# Sequence changes in a designed minibinder against the dethiobiotin synthetase BioD

The target was the bacterial ATP-dependent dethiobiotin synthetase BioD, possibly a single domain of it.

Target sequence: MNGLLVTGTDTGVGKTVVAAGLARLLHEAGYRVGVLKPVETGWEGPPGNWPPDARMLAEGARVDNPPEQVAPCVYAEPLAPLVAARRAGRPVDLERIEAAWRWLQDRDWVLVETAGGLSVPLTDTLDYASLAARWKLPVLVVSRPGLGTLNHTFLTVHYARSRGLPVVGVVLCGYPEQPDVAEQTNPAMIEEMCHVPVLGRVPRRPAITSADEAAAAVAEGLRLEAFLARYEELQQRVLHD

Starting binder sequence: MKRIRDMTRAERREFLRRILQILRRVRLDALLSRGDDEAVPALLRRIRREDEEFDRNGDEIYDDLEEYIFGRRF

This is the structural model for those sequences.
């Protein structure tokens, strides 16, 4: 089983687009793909209904799991999981998250998407890096292409490494058709500063509202062969260390 | 189970062709799913052009993977 944590340098950088699109590409490559959004915030609905991120992930992977197996913890307020849970009077249920993780262990690939960034707290003592370390997940970082992304990406990669997490690479999401100087130079600078490959430049789209649209954007911009090769190289190093 | 690093040049060329076909299938399916039939002929022409270029330049694609992922120290 190949696990991957898909995280971002910020909220709204395109994590769900990249994760859902990558899930679709892996599915079309013949893999059985599992998806997990351990905590989804900023949505409320009746039991059995889909939170939007979990829905896009499930549709991307073409799974038929019920929503509670893809997004075991859901909170109405669009806040960090710990904060949303405190305000709801309902702590993040780590046992429910672990159960959802266990259900996916028979898959070829499991993609796990964070709410916000890697250091976002789940409990008083645990963040998403804690889950990645527990589940031995290498990290894919989704970043904006524009000004400021060098700092945000460097800090995210640094934090992942400080927690003992391998970083597969960076995907820039929302890359414009006519990039400015920063957007043109940032991919090479990320590789130089962070010592990780930039595995894709997912094009900016007016709107992405379906997994099919996410998958098309990712298929245009992701270097799938480089992602697969890089992932395999990292797994080799872990075995030999 | 054969690793990408351990593939021969010919095997990597076929692997890269399979990758290209996956990416195209996903893009085509998305156009058809939303009923964007006007964009399909342009995509098909792009596909034909890419196939011709891959047949001509596939070794460069292999060399880019070899240098970028296996030759660099990340």
């Amino acid at each position: 089983m190949n696990g991957l944590l898909v995280t971002g340098t910020d909220t709204g950088v395109g994590k769900t687009v990249v994760a859902a699109g990558l899930a679709r590409l892996l599915h079309e490559a013949g893999y059985r793909v599992g998806v997990l959004k351990p905590v989804e915030t900023g949505w409320e609905g009746p039991p059995g209904n889909w939170p939007p991120d979990a829905r896009m992930l499930a549709e991307g992977a073409r799974v038929d799991n019920p929503p509670e197996q893809v997004a075991p913890c859901v909170y109405a307020e669009p806040l960090a999981p710990l904060v949303a849970a405190r305000r709801a009077g309902r702590p993040v249920d780590l046992e429910r998250i672990e159960a959802a993780w266990r259900w996916l262990q028979d898959r070829d690939w499991v993609l796990v998407e964070t709410a916000g960034g890697l250091s976002v707290p789940l409990t008083d003592t645990l963040d998403y890096a804690s889950l990645a370390a527990r589940w031995k997940l290498p990290v894919l970082v989704v970043s904006r292409p524009g000004l400021g992304t060098l700092n945000h990406t460097f800090l995210t990669v640094h934090y992942a490494r400080s927690r003992g997490l391998p970083v597969v690479g960076v995907v820039l999401c929302g890359y414009p058709e006519q990039p400015d100087v920063a957007e043109q130079t940032n991919p090479a600078m990320i590789e130089e500063m962070c010592h990780v490959p930039v595995l894709g430049r997912v094009p900016r789209r007016p709107a992405i509202t379906s997994a099919d649209e996410a998958a098309a954007a990712v298929a245009e911009g992701l270097r799938l062969e480089a992602f697969l090769a890089r992932y395999e190289e990292l797994q080799q190093r872990v075995l030999h260390d | 189970m054969k690793r990408i690093r351990d593939m021969t040049r010919a095997e990597r060329r076929e692997f890269l062709r399979r990758i290209l076909q996956i990416l195209r299938r996903v893009r085509l399916d998305a156009l058809l799913s939303r009923g964007d039939d006007e964009a399909v002929p342009a995509l098909l022409r792009r596909i034909r052009r890419e196939d011709e270029e891959f047949d001509r330049n596939g070794d460069e694609i292999y060399d880019d993977l070899e240098e970028y992922i296996f030759g660099r120290r990340f």

All structures here were computed, not measured, and each effect was inferred by comparing how a structure prediction model scored the interfaces.

## 1. Leu16Phe/Leu65Asn/Tyr68Asn

In the template, Leu16 on the binder's first helix touched target Glu225. On the second helix, Leu65 lay against target Glu225 and Ala226, while Tyr68 contacted Glu191, Pro197 and Arg223 and hydrogen-bonded to Glu191 and the backbone of Val198. The triple mutant was predicted to strongly destabilize the complex, so the template was kept. Phe16 still met Glu225, but neither asparagine kept a steady target contact. Asparagine is probably too small and polar to replace either side chain.

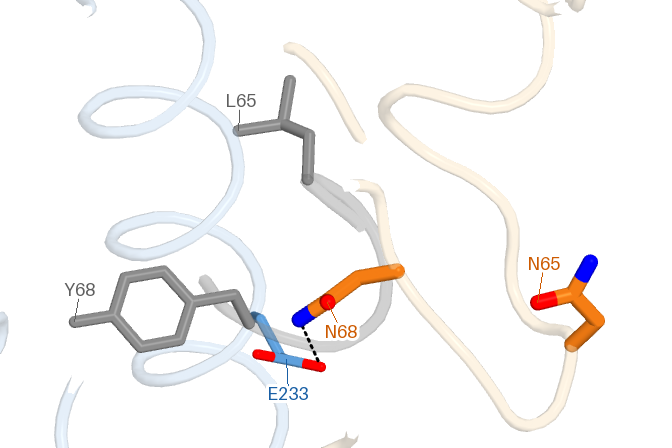
Close-up of Leu65Asn and Tyr68Asn with target Glu233; old side chains are gray, new ones orange and target residues blue. Dashes in these pictures mark polar contacts in a single prediction; the text goes by what most predictions agree on, which may be fewer bonds.

## 2. Ile4Glu/Arg18Gly/Arg34Tyr/Tyr68Phe

Ile4, in the N-terminal loop, rested on target Leu228, Ala229 and Glu232, and its backbone hydrogen-bonded to Glu232. On helix 1, Arg18 hydrogen-bonded to the backbone of target Ala29, and Arg34 only grazed Glu213. Tyr68Phe removed the hydroxyl from the tyrosine beside Glu191. Together, these mutations were predicted to destabilize the complex strongly, and the template did not change. The variant could not be placed reliably, so its contacts are unknown. One likely problem was Glu4, which put a negative charge near target Glu232.

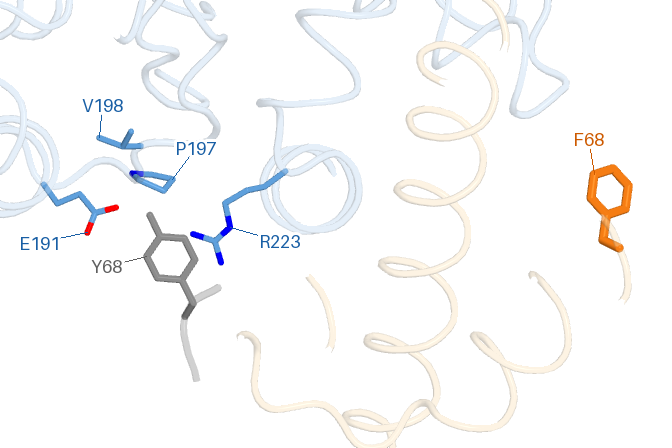
Close-up of Tyr68Phe, laid onto the template's pose, with target Glu191, Pro197, Val198 and Arg223.

## 3. Arg18Ala/Tyr68Glu/Phe74Val

This round removed the Arg18 side chain that bonded to the backbone of target Ala29 and replaced Tyr68 with an acid. It also shortened Phe74, a C-terminal loop residue lying on target His195, Val196 and Pro197. A strongly destabilized complex was predicted, and the template was retained. No dependable new pose was available. Glu68 would probably have been repelled by target Glu191, the residue Tyr68 had bonded to.

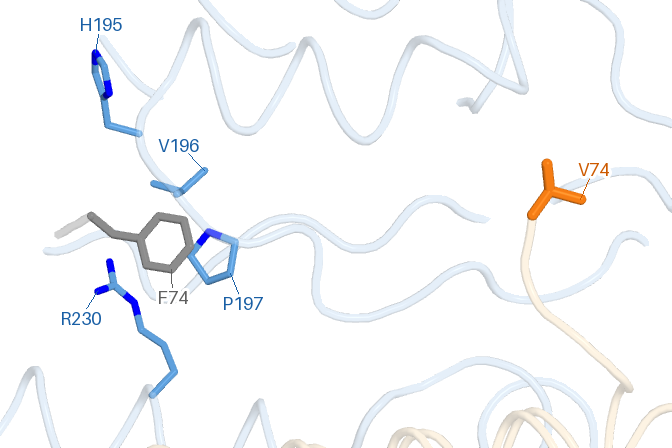
Close-up of Phe74Val, laid onto the template's pose, with target His195, Val196, Pro197 and Arg230.

## 4. Arg5Lys/Leu23Glu/Ala30Leu/Leu65Met

Arg5, in the N-terminal loop, formed a salt bridge with target Glu233. Leu23, on helix 1, sat among target Leu25, Ala219 and Leu224. Ala30, further along that helix, touched Asp212, and Leu65 met Glu225 and Ala226. The combination was predicted to be strongly destabilizing and was not carried forward. Leu30 gained contacts with target Glu213 and Ala216, but Lys5 lost the salt bridge and Met65 only skimmed Glu225. Glu23 came close to target Glu225, and repulsion between these like charges may have contributed.

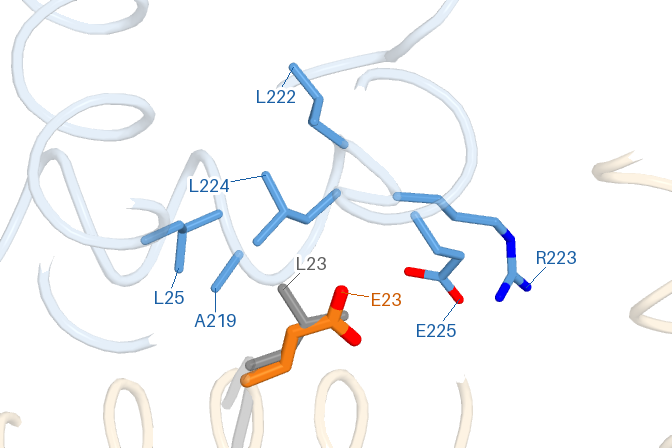
Close-up of Leu23Glu with target Leu25, Ala219, Leu222, Arg223, Leu224 and Glu225.

## 5. Arg3Gln/Ala30Ser/Ser33Asp/Phe74Tyr

Arg3, in the N-terminal loop, contacted target Glu232 and Gln236 and hydrogen-bonded to Gln236. Ala30 touched Asp212, and Ser33, at the far end of helix 1, hydrogen-bonded to the same aspartate. Phe74 covered His195, Val196 and Pro197. The four mutations were predicted to destabilize the complex by a large margin, leaving the template in place. The new contacts could not be read with confidence. Asp33 would have faced target Asp212, an unfavorable pairing of like charges.

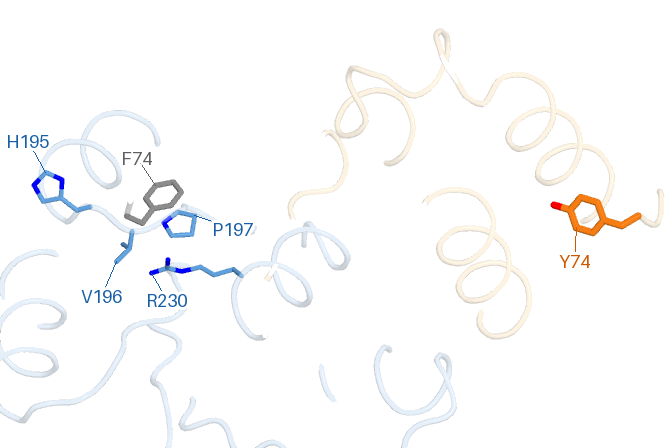
Close-up of Phe74Tyr, laid onto the template's pose, with target His195, Val196, Pro197 and Arg230.

## 6. Ile22Val/Leu23Asp/Arg27His

All three positions lay on helix 1. Ile22 packed against target Leu25, Glu28 and Ala29, Leu23 against Leu25, Ala219 and Leu224, and Arg27 touched Ala219 while pairing with Glu220 in a salt bridge. A large destabilization was predicted, and the template stood. The variant's pose was too uncertain to interpret. Asp23 probably suffered from placing a negative charge in a hydrophobic setting with target Glu225 nearby.

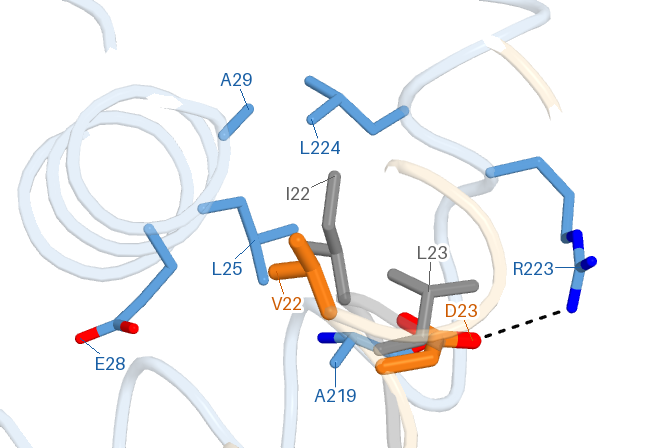
Close-up of Ile22Val and Leu23Asp with target Leu25, Glu28, Ala29, Ala219, Arg223 and Leu224.

## 7. Ile4Ala/Ile19Ala/Val26Gln/Ile69Leu

Ile4 lay on target Leu228, Ala229 and Glu232. On helix 1, Ile19 met Leu224 and Glu225, and Val26 reached Arg24, Leu25, Glu28, Ala215 and Ala219. Ile69, on helix 2, contacted Ala226, Ala229 and Arg230. The quadruple mutant was predicted to strongly destabilize the complex, so none of its mutations was adopted. With no reliable pose, the individual losses could not be traced. The two alanines and the glutamine likely reduced the hydrophobic surface available to the target.

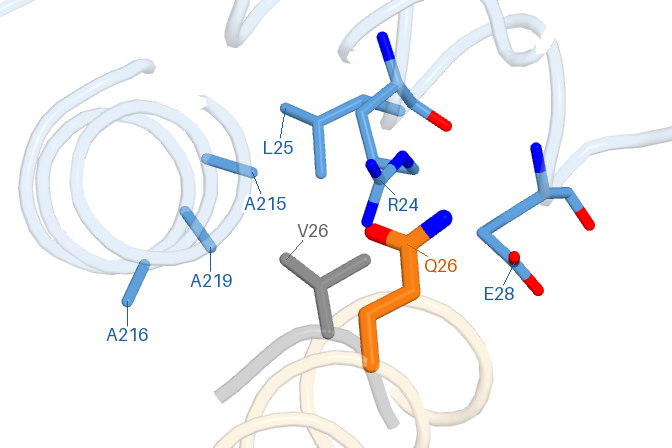
Close-up of Val26Gln, laid onto the template's pose, with target Arg24, Leu25, Glu28, Ala215, Ala216 and Ala219.

## 8. Arg27Met/Ala30Val/Leu65Phe

Arg27Met gave up the salt bridge with target Glu220. Ala30Val enlarged a side chain beside Asp212, and Leu65Phe put an aromatic ring where leucine had met Glu225 and Ala226. This set, too, was predicted to destabilize the complex strongly, and the template remained. The model did not settle on a trustworthy pose, and the known contacts do not explain so large an effect.

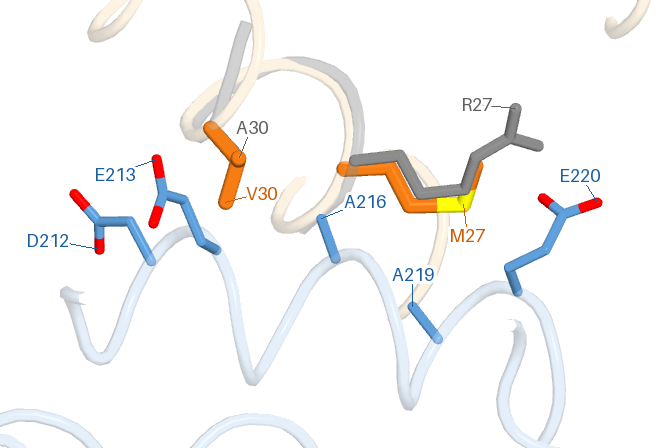
Close-up of Arg27Met and Ala30Val, laid onto the template's pose, with target Asp212, Glu213, Ala216, Ala219 and Glu220.

## 9. Leu23Gln/Ala30Tyr/Ile69Val/Phe74Trp

Leu23 again started among target Leu25, Ala219 and Leu224, Ala30 beside Asp212, Ile69 on Ala226, Ala229 and Arg230, and Phe74 on His195, Val196 and Pro197. The predicted stability of the complex was essentially unchanged, and the template was kept. Gln23 hydrogen-bonded to the backbone of Ala219 and Leu222 but lost Leu25 and Leu224. Tyr30 added Glu213 and Ala216, Trp74 added Glu191 and Arg230, and Val69 kept its predecessor's contacts. Arg27 lost its salt bridge with Glu220. These gains and losses may have offset one another.

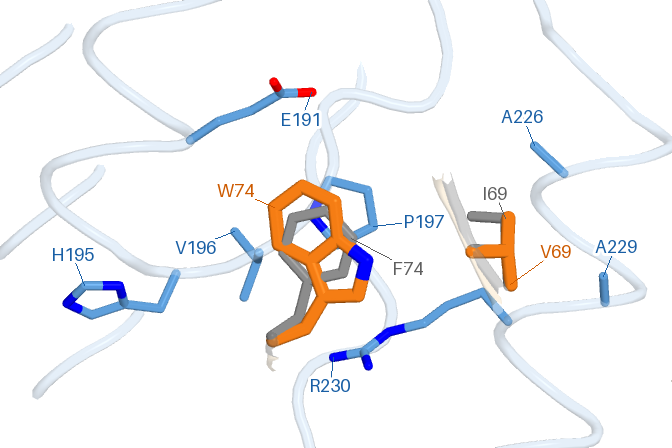
Close-up of Ile69Val and Phe74Trp with target Glu191, His195, Val196, Pro197, Ala226, Ala229 and Arg230.

## 10. Arg27Met/Ala30Phe/Pro41Ala/Phe74Trp

Arg27 touched target Ala219 and bridged to Glu220, Ala30 touched Asp212, and Phe74 covered His195, Val196 and Pro197. Pro41, on helix 2, had no steady target contact. This combination was predicted to stabilize the complex, and all four mutations entered the template. Met27 lay on Ala216, Ala219 and Glu220, Phe30 on Asp212, Glu213 and Ala216, and Trp74 added Glu191 and Arg230. The larger hydrophobic surface probably helped, although the mutations were not separated. Ala41 still made no target contact.

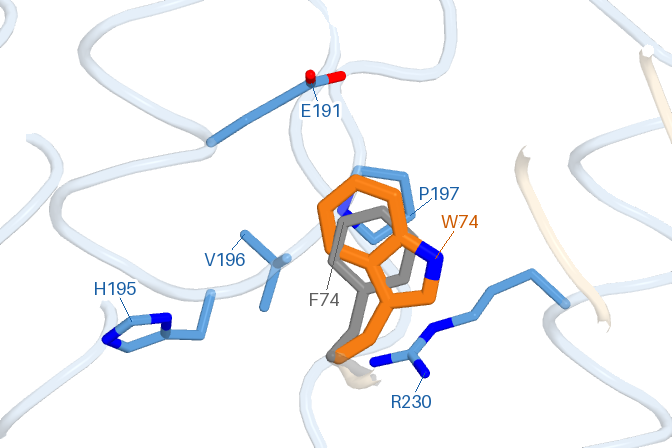
Close-up of Phe74Trp with target Glu191, His195, Val196, Pro197 and Arg230.

## 11. Leu16Met/Arg46Glu/Leu65His/Arg72Val

Leu16 touched target Glu225, and Leu65 met Glu225 and Ala226. Arg46, on helix 2, now only brushed Glu220, while Arg72, in the C-terminal loop, formed a salt bridge with Glu191. The mutations were predicted to destabilize the complex, and the template was unchanged. Met16 held on to Glu225, but Glu46 and His65 had no steady contact and Val72 barely met Arg223. Losing the positive charge at position 72 likely cost the attraction to Glu191.

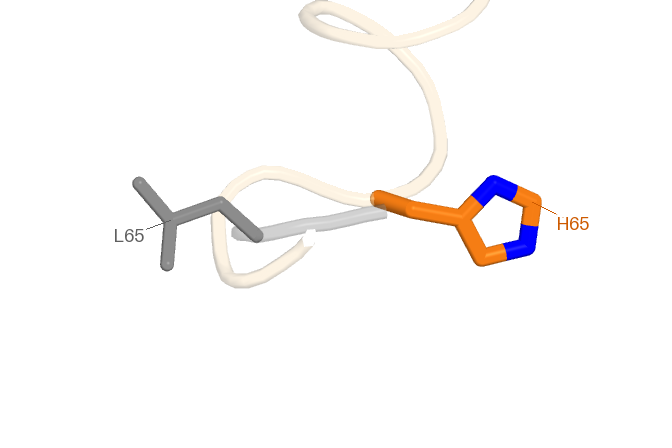
Close-up of Leu65His, with no target residue near enough to be drawn.

## 12. Arg5Glu/Phe30Tyr/Tyr68Arg

Arg5 paired with target Glu233, Phe30 lay on Asp212, Glu213 and Ala216, and Tyr68 joined Glu191, Pro197, Arg223 and the backbone of Val198. The triple mutant was predicted to destabilize the complex and was set aside. Tyr30 kept the phenylalanine's contacts and gained a hydrogen bond to Glu213. Glu5 hydrogen-bonded to Gln236 but lost the salt bridge. Arg68 lost the tyrosine's contacts and sat near target Arg223, where like charges probably repelled.

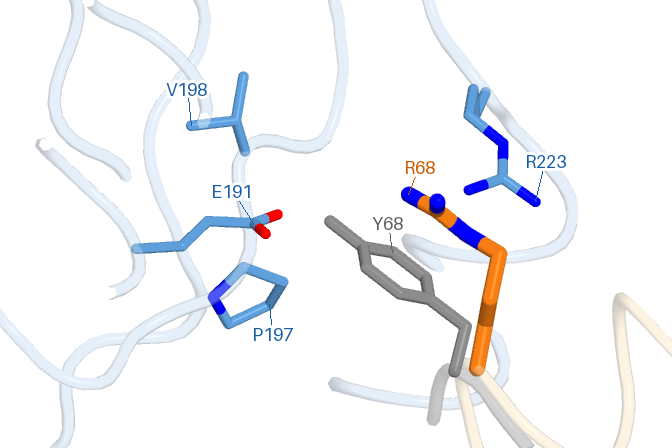
Close-up of Tyr68Arg with target Glu191, Pro197, Val198 and Arg223.

## 13. Met7Tyr/Leu23Lys/Leu65Phe

Met7, in the N-terminal loop, had no steady target contact. Leu23 packed on target Leu25, Ala219 and Leu224, and Leu65 on Glu225 and Ala226. The trio was predicted to stabilize the complex, and it was built into the template. Lys23 gave up Leu25 and Leu224 but hydrogen-bonded to the backbone of Ala219 and Leu222. Phe65 extended its contacts to Ala229, plausibly because of its larger ring. Tyr7 touched nothing on the target, and the three contributions cannot be separated.

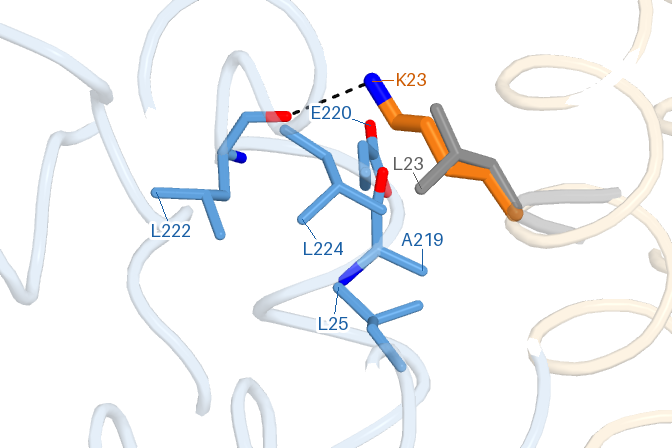
Close-up of Leu23Lys with target Leu25, Ala219, Glu220, Leu222 and Leu224.

## 14. Phe15Thr/Phe30Arg/Ile69Leu/Phe70Leu

Phe15, on helix 1, lay on target Glu225 and Leu228, and Phe30 on Asp212, Glu213 and Ala216. On helix 2, Ile69 met Ala226, Ala229 and Arg230, and Phe70 met Glu233. Strong destabilization was predicted, and the template was retained. No new contacts could be assigned with confidence. Thr15, smaller and more polar than phenylalanine, probably covered Leu228 poorly.

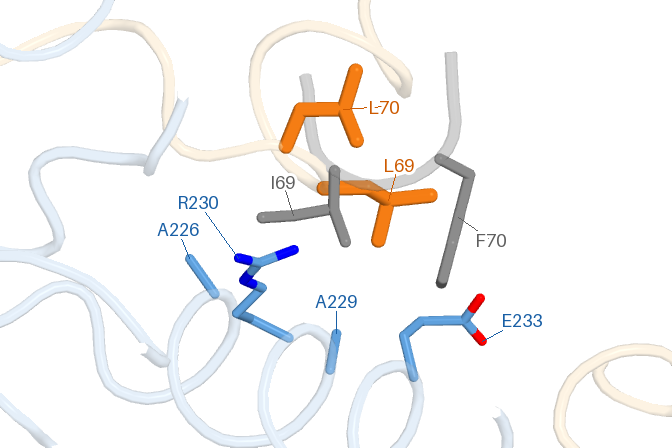
Close-up of Ile69Leu and Phe70Leu, laid onto the template's pose, with target Ala226, Ala229, Arg230 and Glu233.

## 15. Glu14Ala/Leu20Met/Arg24Gln/Asp64Glu

Glu14, Leu20 and Arg24 on helix 1 and Asp64 on helix 2 all lacked steady target contacts. Their replacement was predicted to stabilize the complex, and all four mutations joined the template. None of the new side chains touched the target, and Lys23 even lost its hydrogen bond to the backbone of Ala219. The contacts therefore do not explain the gain.

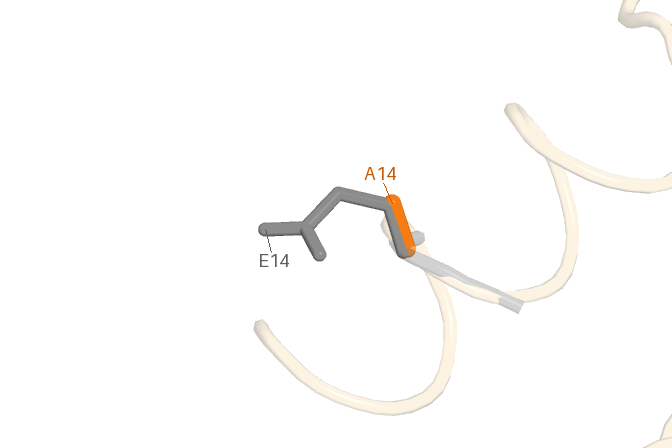
Close-up of Glu14Ala, with no target residue near enough to be drawn.

## 16. Arg3Tyr/Arg25Asp/Phe65His/Tyr68His

Arg3 lay on target Gln236, and Arg25, on helix 1, held Glu28 through a salt bridge and a hydrogen bond to its backbone. Phe65 met Glu225 and Ala229, and Tyr68 kept its established contacts. The variant was predicted to destabilize the complex, so the template stayed. Tyr3 still met Gln236. His65 hydrogen-bonded to Glu225 but lost Ala229, and His68 bonded to Glu191 and Arg223 but not to the backbone of Val198. Asp25 had no steady contact, likely because its charge matched that of Glu28.

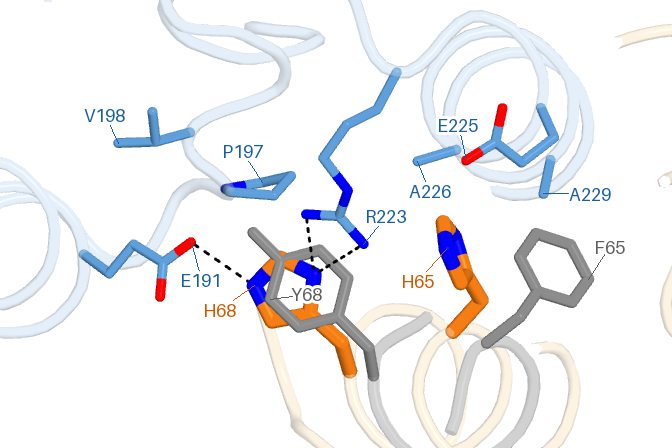
Close-up of Phe65His and Tyr68His with target Glu191, Pro197, Val198, Arg223, Glu225, Ala226 and Ala229.

## 17. Arg3Gln/Ile4Phe/Leu16Phe/Phe65Met

Arg3 touched target Gln236, Ile4 lay on Leu228, Ala229 and Glu232, Leu16 met Glu225, and Phe65 met Glu225 and Ala229. The four mutations were predicted to destabilize the complex and were not kept. Gln3 hydrogen-bonded to Gln236, Phe16 retained Glu225, and Met65 exchanged Glu225 for Ala226. Phe4 kept Glu232 but lost Leu228 and Ala229, and Arg5 lost its salt bridge with Glu233. The bulkier ring at position 4 may have fitted less well than isoleucine.

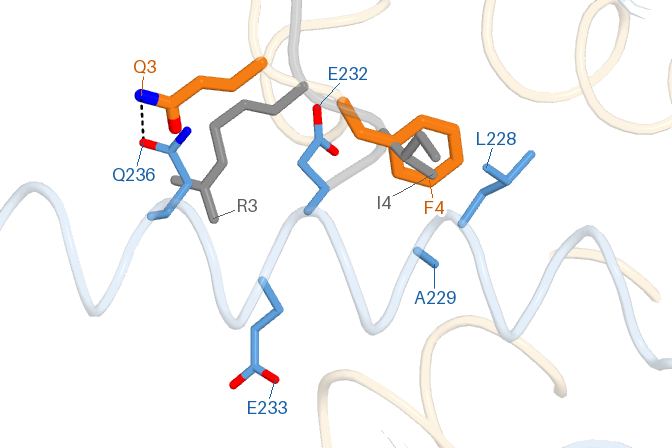
Close-up of Arg3Gln and Ile4Phe with target Leu228, Ala229, Glu232, Glu233 and Gln236.

## 18. Phe15Trp/Lys23Tyr/Ile69Gln

Phe15 lay on target Glu225 and Leu228, Lys23 touched Ala219 and hydrogen-bonded to the backbone of Leu222, and Ile69 met Ala226, Ala229 and Arg230. The complex was predicted to be strongly destabilized, and the template was left unaltered. Trp15 kept both contacts, and Tyr23 gained several, including a hydrogen bond to Glu225. Gln69 lost Ala226, perhaps because a polar side chain suits that hydrophobic contact poorly. The contacts do not fully account for the size of the effect.

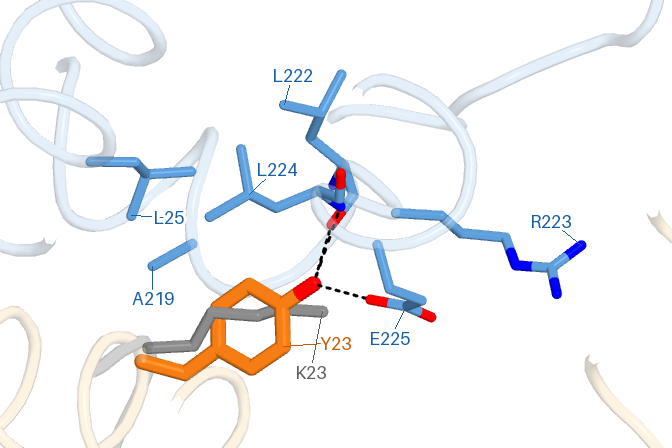
Close-up of Lys23Tyr with target Leu25, Ala219, Leu222, Arg223, Leu224 and Glu225.

## The final design

The template from round 15 was the best design overall, and it was predicted to stabilize the complex strongly relative to the starting binder.

Final binder sequence: MKRIRDYTRAERRAFLRRIMQIKQRVMLDFLLSRGDDEAVAALLRRIRREDEEFDRNGDEIYDEFEEYIFGRRW

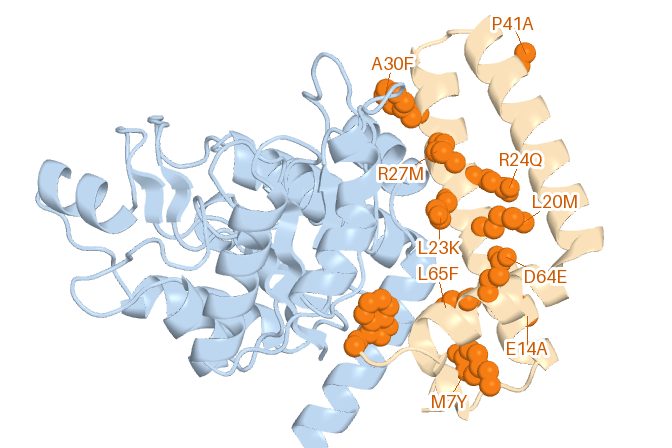
The whole final complex, with the target pale blue, the binder pale orange and side chains that differ from the start shown as orange spheres.

## What this target wants from a binder

The predictions favored a hydrophobic core along both binder helices. Ile4, Phe15, Ile19, Ile22, Val26 and Ile69 met target residues such as Leu25, Ala219, Leu224, Ala226 and Leu228, and no replacement at these positions was carried forward. Only Ile69Val appeared in a round without a predicted loss.

Large side chains were favored at three further positions: Phe30 beside Asp212, Glu213 and Ala216, Phe65 beside Glu225 and Ala229, and Trp74 across His195, Val196 and Pro197. Met27 also accompanied a gain. Yet Met27 and Phe65 had appeared together in a strongly destabilizing round, so their value may depend on their partners.

Tyr68 was the clearest residue to keep. Asn, Phe, Glu, Arg and His all came in destabilizing rounds, though never alone. Position 23 suited Lys and tolerated Gln, while Asp, Glu and Tyr each accompanied a large loss.

The target's acidic residues favored basic partners: Arg5 for Glu233, Arg25 for Glu28, Arg46 for Glu220 and Arg72 for Glu191. New acids near these sites are best avoided, as are small or polar replacements in the hydrophobic core. Finally, positions without target contact still deserve attention, since changing four of them together brought a predicted gain that the contacts could not explain.